A minibinder against a WbuC-family cupin metalloprotein

The surface that the binder covers on this target, a cupin fold metalloprotein of the WbuC family, is made mostly of loops, with a few strand and helix residues beside them. It mixes acidic and basic side chains with exposed nonpolar ones, and the binder meets it with four helices and the loop between the first two.

Target sequence: MIKITDKLMNTLSSKAKTSVRKRCNYNFHNSNSDCIQRFLNVAEPDTYVRSHKHENPDKIEIFLILKGRVLVIEFDDDGKITDHIILDSEKGNNGVEISPKTWHSFIVLKEGSVLYEIKEGPYIMETDKIFAEWAPEEGTKEAQKFNEKILSNLKIHLS

Starting binder sequence: RREAVRRMNRVAESLDDDNYQLFLLLAAGTVAAGEPLDVADYAGNPQAADIVRFLGKFSQDEIRDFLPDAVRRLRVLLQ

Modelled complex:
Amino acid sequence: MIKITDKLMNTLSSKAKTSVRKRCNYNFHNSNSDCIQRFLNVAEPDTYVRSHKHENPDKIEIFLILKGRVLVIEFDDDGKITDHIILDSEKGNNGVEISPKTWHSFIVLKEGSVLYEIKEGPYIMETDKIFAEWAPEEGTKEAQKFNEKILSNLKIHLS
Amino acid sequence: RREAVRRMNRVAESLDDDNYQLFLLLAAGTVAAGEPLDVADYAGNPQAADIVRFLGKFSQDEIRDFLPDAVRRLRVLLQ
């Protein structure tokens, strides 16, 4: 039995706050070959997750919120928002399933947010993600502003 | 050659934070060695072995071109 507790989540949140990318994974699967990849994605509001899809191989991906607030966004091929939800552990918006081939990302709205992610395996480093060309690369000034533009367009505030 | 840098950046960006840092360390180590790192030396760390095998697909010049770009991105992330 591997327990997900406040102690574990608080430890991971502290790690995320000091990490280069302001997020960290905690994996429950044993290897990249496992058919069910499952992990905590622990992230802070400053993190930037570049919009991407899972295609060839196609993968279903599930996000469940355990703590905090996270905006999940879907886009069309031109980068226009087609759907969104604020996952909030205190408001009953508990999770989403993302279909294969769907452009998506998330924006963390509250410090100490924790997602439980489930994704089809196996994981192959070179083919796991296809990044959207209209989304700025991580580690650029454009990336720092991209999420702000999304929040402004949706009239959503950080908490 | 620009394609090689783009491929390395894409893979680095797809990794979790710990493996992103490991990727940068192994890329720097490959350039410092002047030759591809041996996958067998990393048998005890499957993630490192995967990274070493991937970096082995590129020439020393291509990895050397990737590193300044990676440092630039890292500098932005640390702001």

All structures and changes in binding described here come from computational prediction, and none has been measured at the bench. Each mutant is made from the running best and compared with it. Residues belong to the binder unless they are identified as the target's.

The first mutant is L77F, in helix 4, where the leucine lies against the target's V20, E138 and G139. Predicted affinity falls, and the leucine stays. The phenylalanine keeps those neighbours and also reaches target R21, while V76 picks up target K141, but D17 loses its hydrogen bond to the backbone of target R21. The ring may be too bulky to fit without shifting the residues around it.

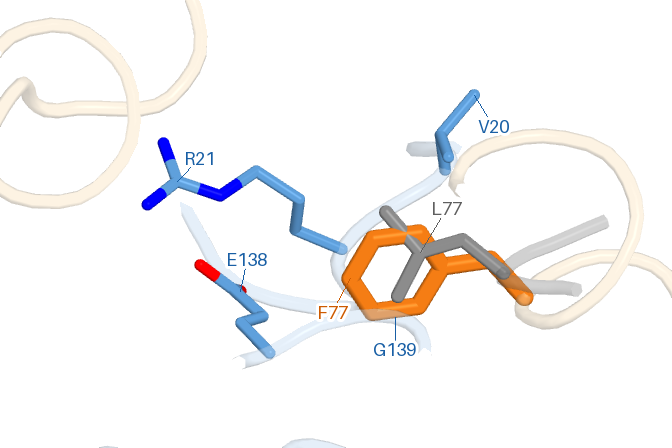
L77F beside target V20, R21, E138 and G139, with the old side chain in gray, the new one in orange and the target's residues in blue. Each close-up shows one of several predicted models, with close polar atoms joined by dashes; the text counts only contacts that most of the models share.

R10N replaces an arginine in helix 1 that rests on the target's F131. Predicted affinity rises, making this the running best. The asparagine still touches the same ring, and R7 gives up a salt bridge with target E126. The contacts do not explain the gain, though removing a long, positive side chain from the vicinity of target R50 may help.

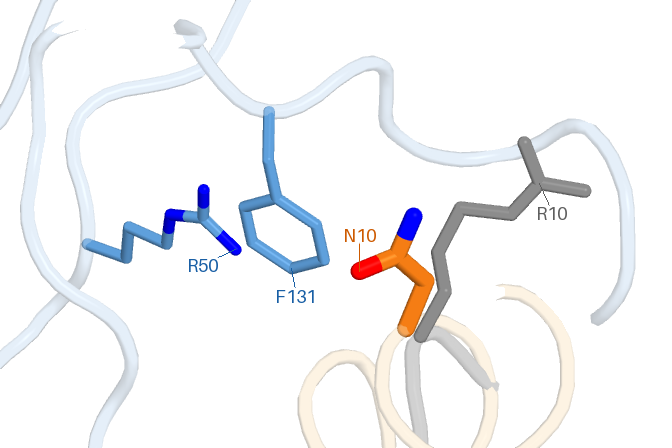
R10N with target R50 and F131.

V76I enlarges a helix 4 valine that sits on the target's G139 and T140. Predicted affinity is about the same, so the valine is retained. The isoleucine extends to target Q144, but a methyl group meeting a polar side chain probably adds little.

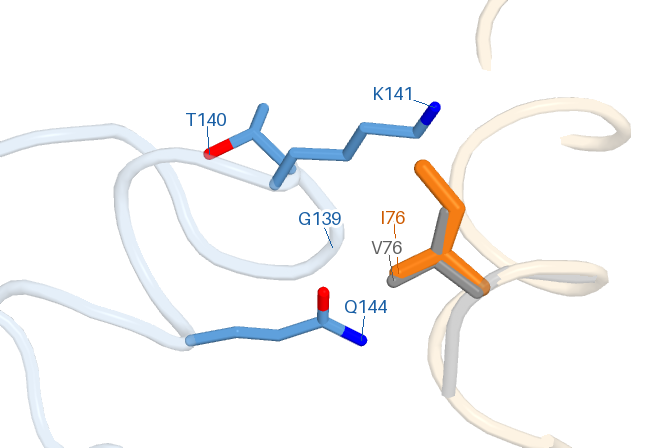
V76I with target G139, T140, K141 and Q144.

D18S and K57F are made together. D18, in helix 2, forms a salt bridge with the target's K15, and K57, in helix 3, forms one with the target's E126. Predicted affinity falls sharply, and the mutant cannot be placed reliably on the target. Neither serine nor phenylalanine can supply the missing charge, which suggests that at least one of these pairs matters, without showing which.

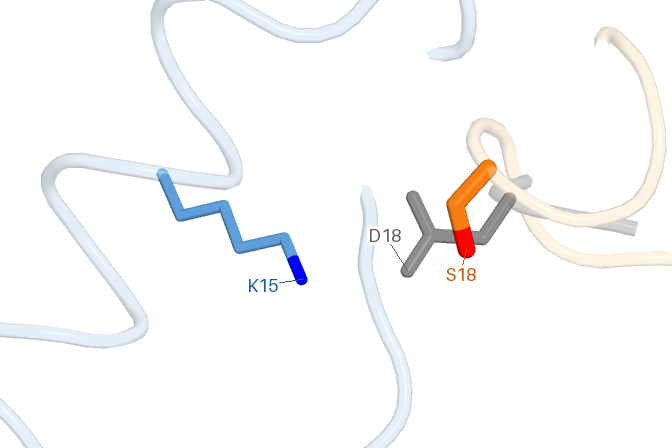
D18S, one of the two substitutions, with target K15.

L15F lies in the loop after helix 1, where the leucine touches the target's M125 and hydrogen-bonds through its backbone to the target's R21. The result is a large fall in predicted affinity. The phenylalanine preserves both interactions and adds target Y123, and the salt bridge from R7 to target E126 returns. Nothing in these contacts accounts for the loss, although a rigid ring could strain a loop that accommodates leucine.

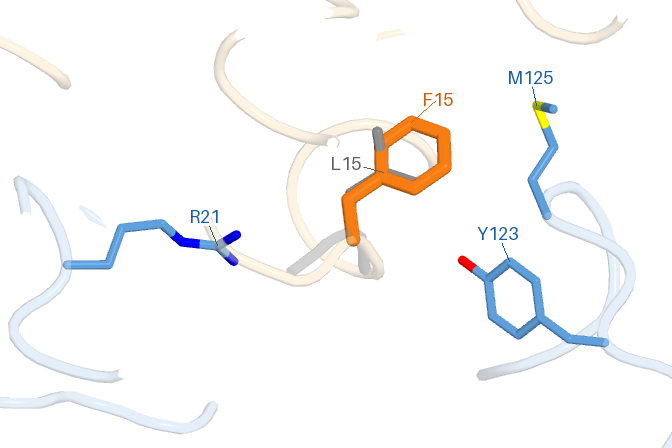
L15F with target R21, Y123 and M125.

V11I adds a methyl group to a helix 1 valine nestled against the target's M125 and E126. With it, predicted affinity rises, and the running best now carries R10N and V11I. The isoleucine has the same partners, so the likely benefit is a closer fit against the methionine, whose flexible, nonpolar side chain adapts well to aliphatic neighbours.

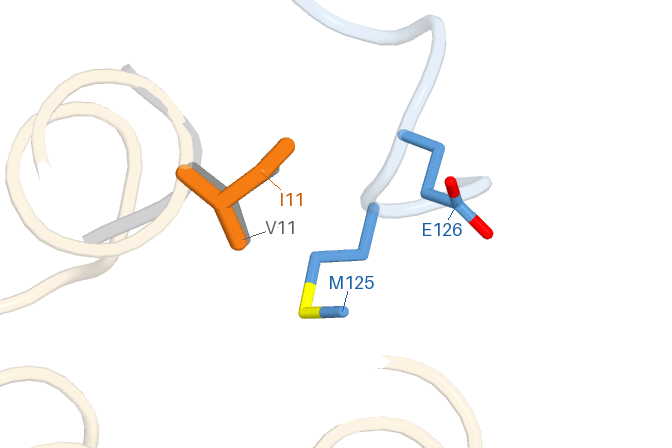
V11I with target M125 and E126.

F54K changes the helix 3 phenylalanine that covers those same target residues, M125 and E126. Predicted affinity falls steeply, and no dependable bound arrangement emerges. Lysine could in principle pair with the glutamate, but it offers the methionine no broad nonpolar face. The ring may also help hold the binder's own helices together.

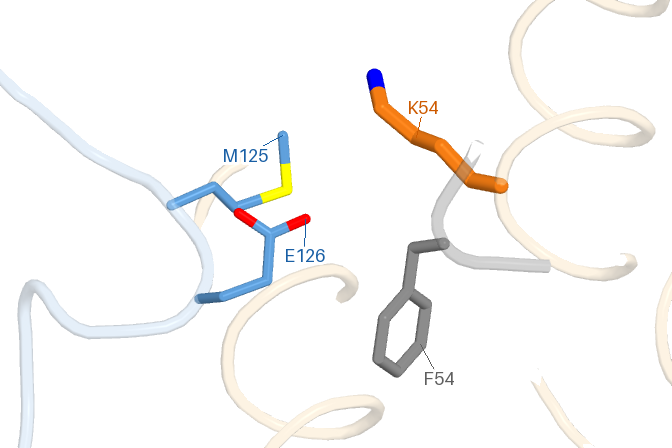
F54K with target M125 and E126.

The next mutant combines R6I and D16E. R6, in helix 1, only grazes the target's E137, while the loop residue D16 touches the target's N25 and makes a backbone hydrogen bond to the target's R21. Together they bring a large fall in predicted affinity. I6 has no lasting contact, and although E16 still meets target N25, both it and D17 lose their hydrogen bonds to target R21. A disturbed loop is a plausible cause, but the loss of the arginine cannot be excluded.

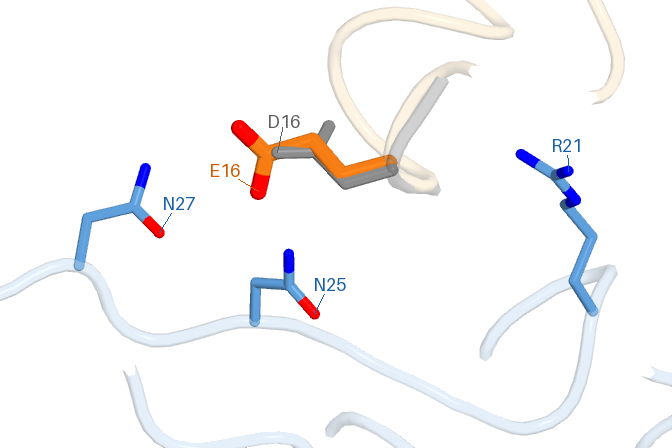
D16E, one of the two substitutions, with target R21, N25 and N27.

E3R reverses a charge near the start of helix 1, where the glutamate has no consistent partner on the target. Predicted affinity is essentially unchanged, and the substitution is not kept. The arginine finds no partner either, as would be expected of a position outside the interface.

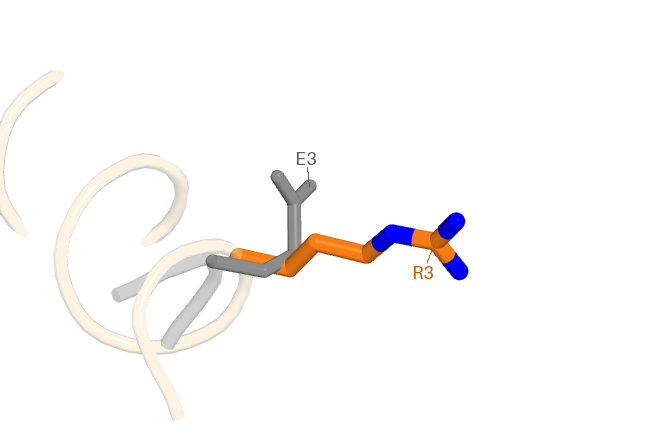
E3R, with no target residue near enough to be drawn.

L74Y alters a helix 4 leucine that just brushes the target's V20. Here predicted affinity falls a long way. The tyrosine presses more fully on that valine, and D17 gains a hydrogen bond to target S19 and a salt bridge with target R21. However, D16 comes away from target N25 and V76 from target T140. The larger side chain seems to reseat the binder, improving one spot at the expense of others.

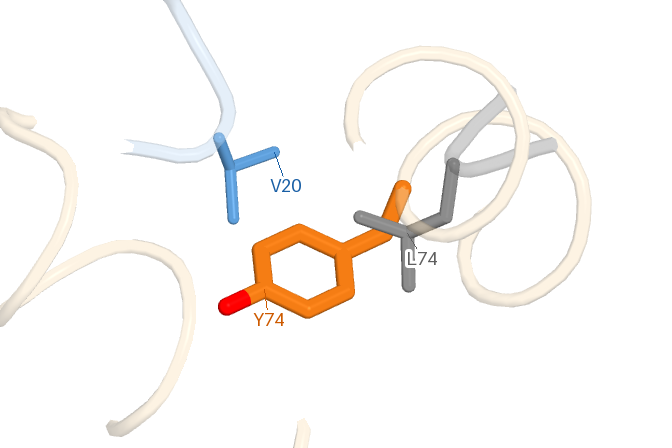
L74Y with target V20.

E13L is paired with D18S. In helix 1, E13 lies against the target's R50, F131 and E138, forming a salt bridge with the arginine and a hydrogen bond to the glutamate's backbone despite their like charges. Its own backbone bonds to target R21. D18 pairs with target K15. Predicted affinity falls heavily, leaving the binder's position uncertain. Leucine can make none of the polar side-chain interactions of E13, but D18S has now appeared in two mutants with this outcome and may be partly or wholly responsible.

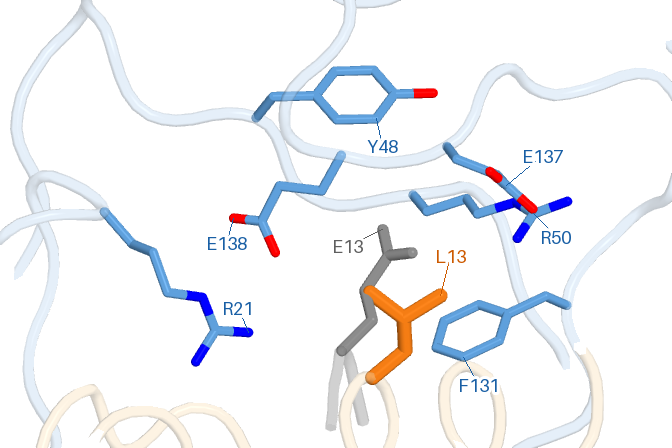
E13L, with the mutant laid onto the earlier design's pose, near target R21, Y48, R50, F131, E137 and E138.

I51Q puts an amide in place of a helix 3 isoleucine at the fringe of the target's M125. The fall in predicted affinity is large. The glutamine remains only marginally in touch with the methionine, and S14 loses its backbone hydrogen bond to target K129. So slight a contact is unlikely to explain so much, and the isoleucine may instead support the binder's internal packing, which positions helix 1.

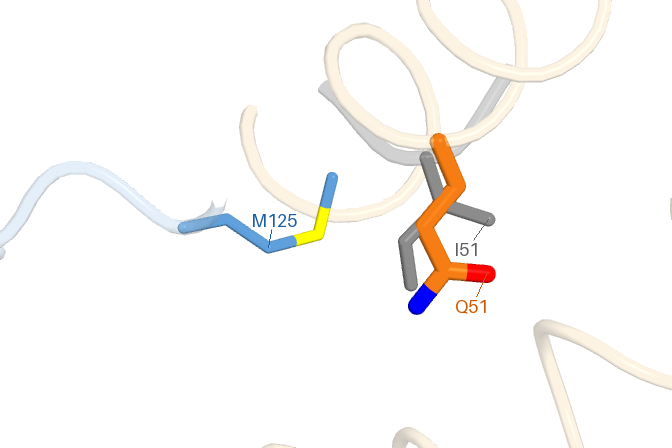
I51Q with target M125.

D16T returns to the loop aspartate that touches target N25 and bonds through its backbone to target R21. Predicted affinity falls, and the aspartate stays. Threonine retains both interactions, so the cause is not evident from the contacts. Aspartate often caps the start of a helix, and its short, charged side chain may suit this turn better than either the branched threonine or the longer glutamate.

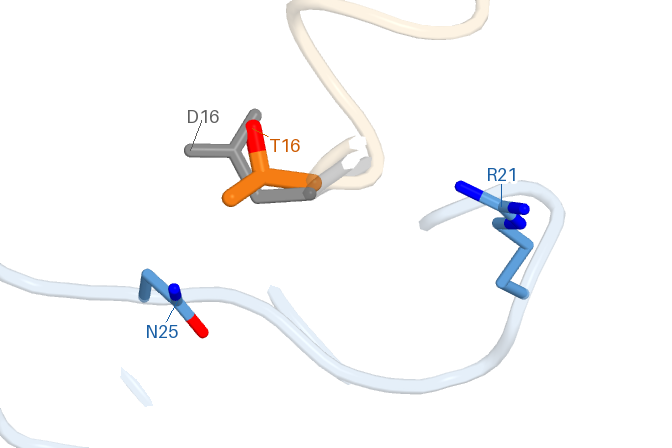
D16T with target R21 and N25.

E13R, made alone, reverses the charge of the glutamate that pairs with target R50, rests on target F131 and bonds to the backbone of target E138. Predicted affinity falls markedly. The arginine does form a salt bridge with target E138, but it loses those three interactions and brings its positive charge close to target R21, to whose backbone D17 no longer bonds. A site flanked by two target arginines appears to favor an acid, even with a glutamate nearby.

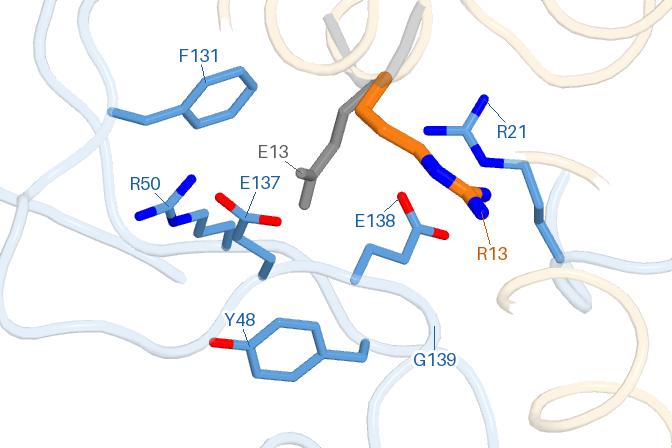
E13R with target R21, Y48, R50, F131, E137, E138 and G139.

V76I is tried again, now alongside V11I, with the valine still on target G139 and T140. Once more predicted affinity holds level, and the valine is kept. The isoleucine reaches target Q144 as before, suggesting spare room here but little to gain from filling it.

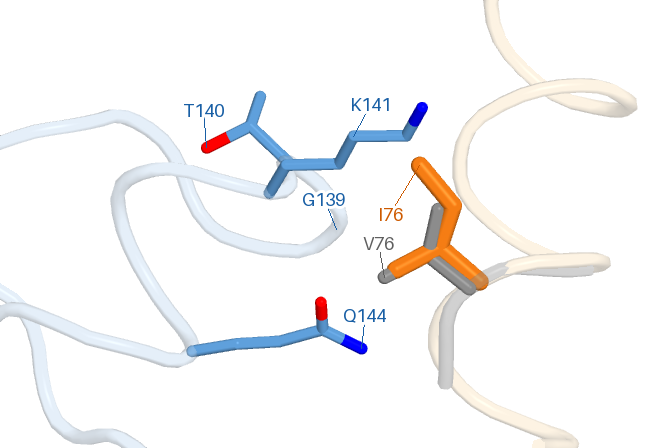
V76I in the newer background, with target G139, T140, K141 and Q144.

Y20E replaces a helix 2 tyrosine that lies against the target's R21. Predicted affinity falls by a wide margin. Despite its complementary charge, the glutamate makes no stable contact, D17 lets go of target R21, and D18 loses its salt bridge with target K15. New contacts from R7 to target E126, E13 to target E137 and D16 to target N25 do not compensate. An aromatic face suits the flat, charged end of an arginine, and this one probably anchors the start of helix 2.

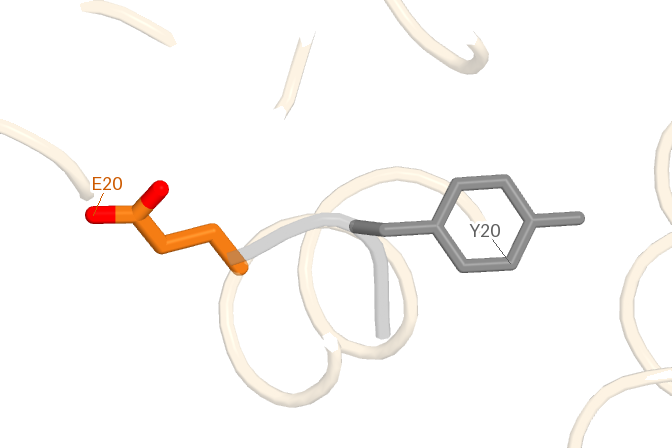
Y20E, with the old binder laid onto the new pose and no target residue near enough to be drawn.

N9Q in helix 1 comes with P68D in helix 4, and neither original residue has a regular contact with the target. Predicted affinity rises, and both substitutions join the running best. Q9 lightly touches target E137 and E138, while D68 stays clear of the target. S14 now leans on target K129, and D17 trades its hydrogen bond to the backbone of target R21 for one to target S19. Glutamine favors helices more than asparagine does, and replacing a proline may relax helix 4, but the gain cannot be assigned to either.

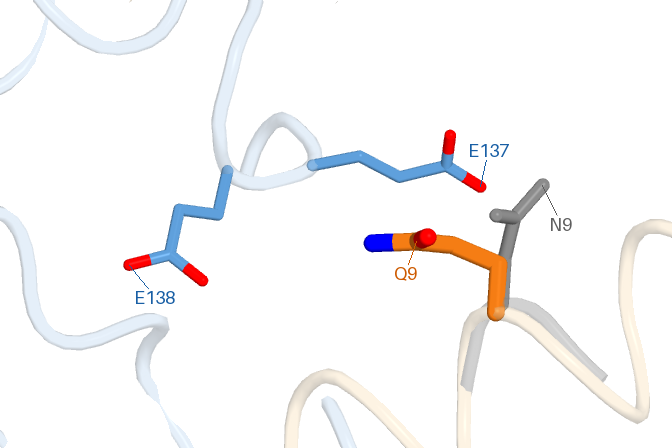
N9Q, one of the two substitutions, with target E137 and E138.

E13Q is combined with I51F. In the running best, E13 still touches target R50 and F131 and hydrogen-bonds to target R21 and E138, though it no longer makes a distinct salt bridge, and I51 now sits firmly on target M125. Predicted affinity falls sharply, with no trustworthy placement of the binder. Neutralizing the acid, crowding position 51 with a ring, or both could be the cause.

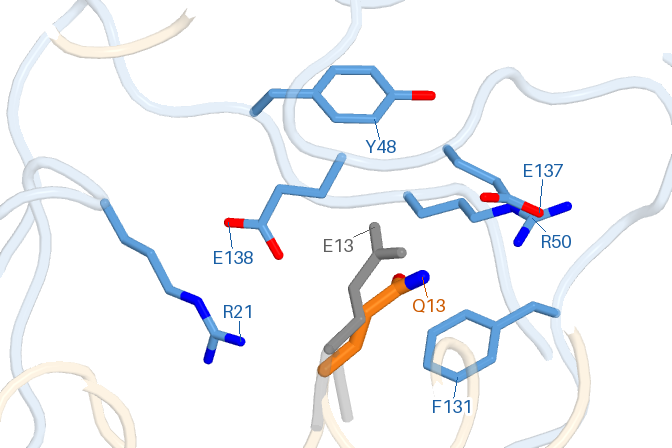
E13Q, one of the two substitutions, with target R21, Y48, R50, F131, E137 and E138.

The best design overall carries N9Q, R10N, V11I and P68D. Its predicted affinity is far above that of the starting binder, and its interface is modelled with confidence.

Final binder sequence: RREAVRRMQNIAESLDDDNYQLFLLLAAGTVAAGEPLDVADYAGNPQAADIVRFLGKFSQDEIRDFLDDAVRRLRVLLQ

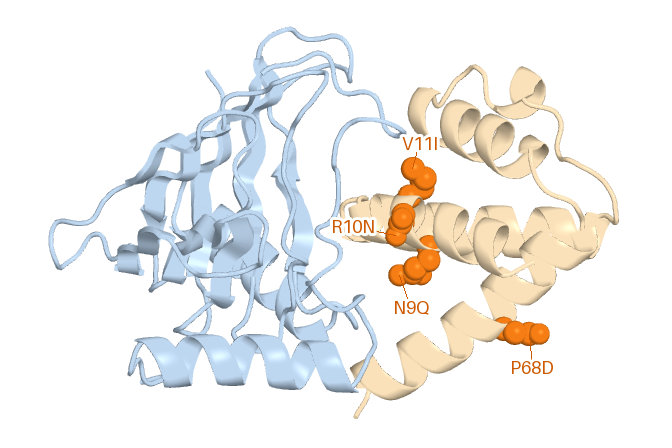
The final complex, with the target in pale blue, the binder in pale orange and the side chains that differ from the start as orange spheres.

The predictions favor a binder that surrounds the target's M125 with well-fitted nonpolar side chains: isoleucine at 11 and 51, leucine at 15 and phenylalanine at 54. Around the target's R21 and R50, they favor glutamate at 13, aspartate at 16 and the aromatic ring of Y20, with asparagine preferred to arginine at 10, beside target F131. Leucines at 74 and 77 suit the surface near target V20, and position 76 accepts valine or isoleucine. The salt bridges from D18 to target K15 and from K57 to target E126 seem worth keeping, and Q9 with D68 is favored, though none of these four positions was changed alone.

The predictions argue against aromatic rings in place of the leucines at 15, 74 and 77, polar side chains at 51 and 54, a positive charge at 13, and exchanging the ring at 20 for an acid. On this surface, the modelled affinity appears to depend more on preserving a close fit than on reaching additional target residues.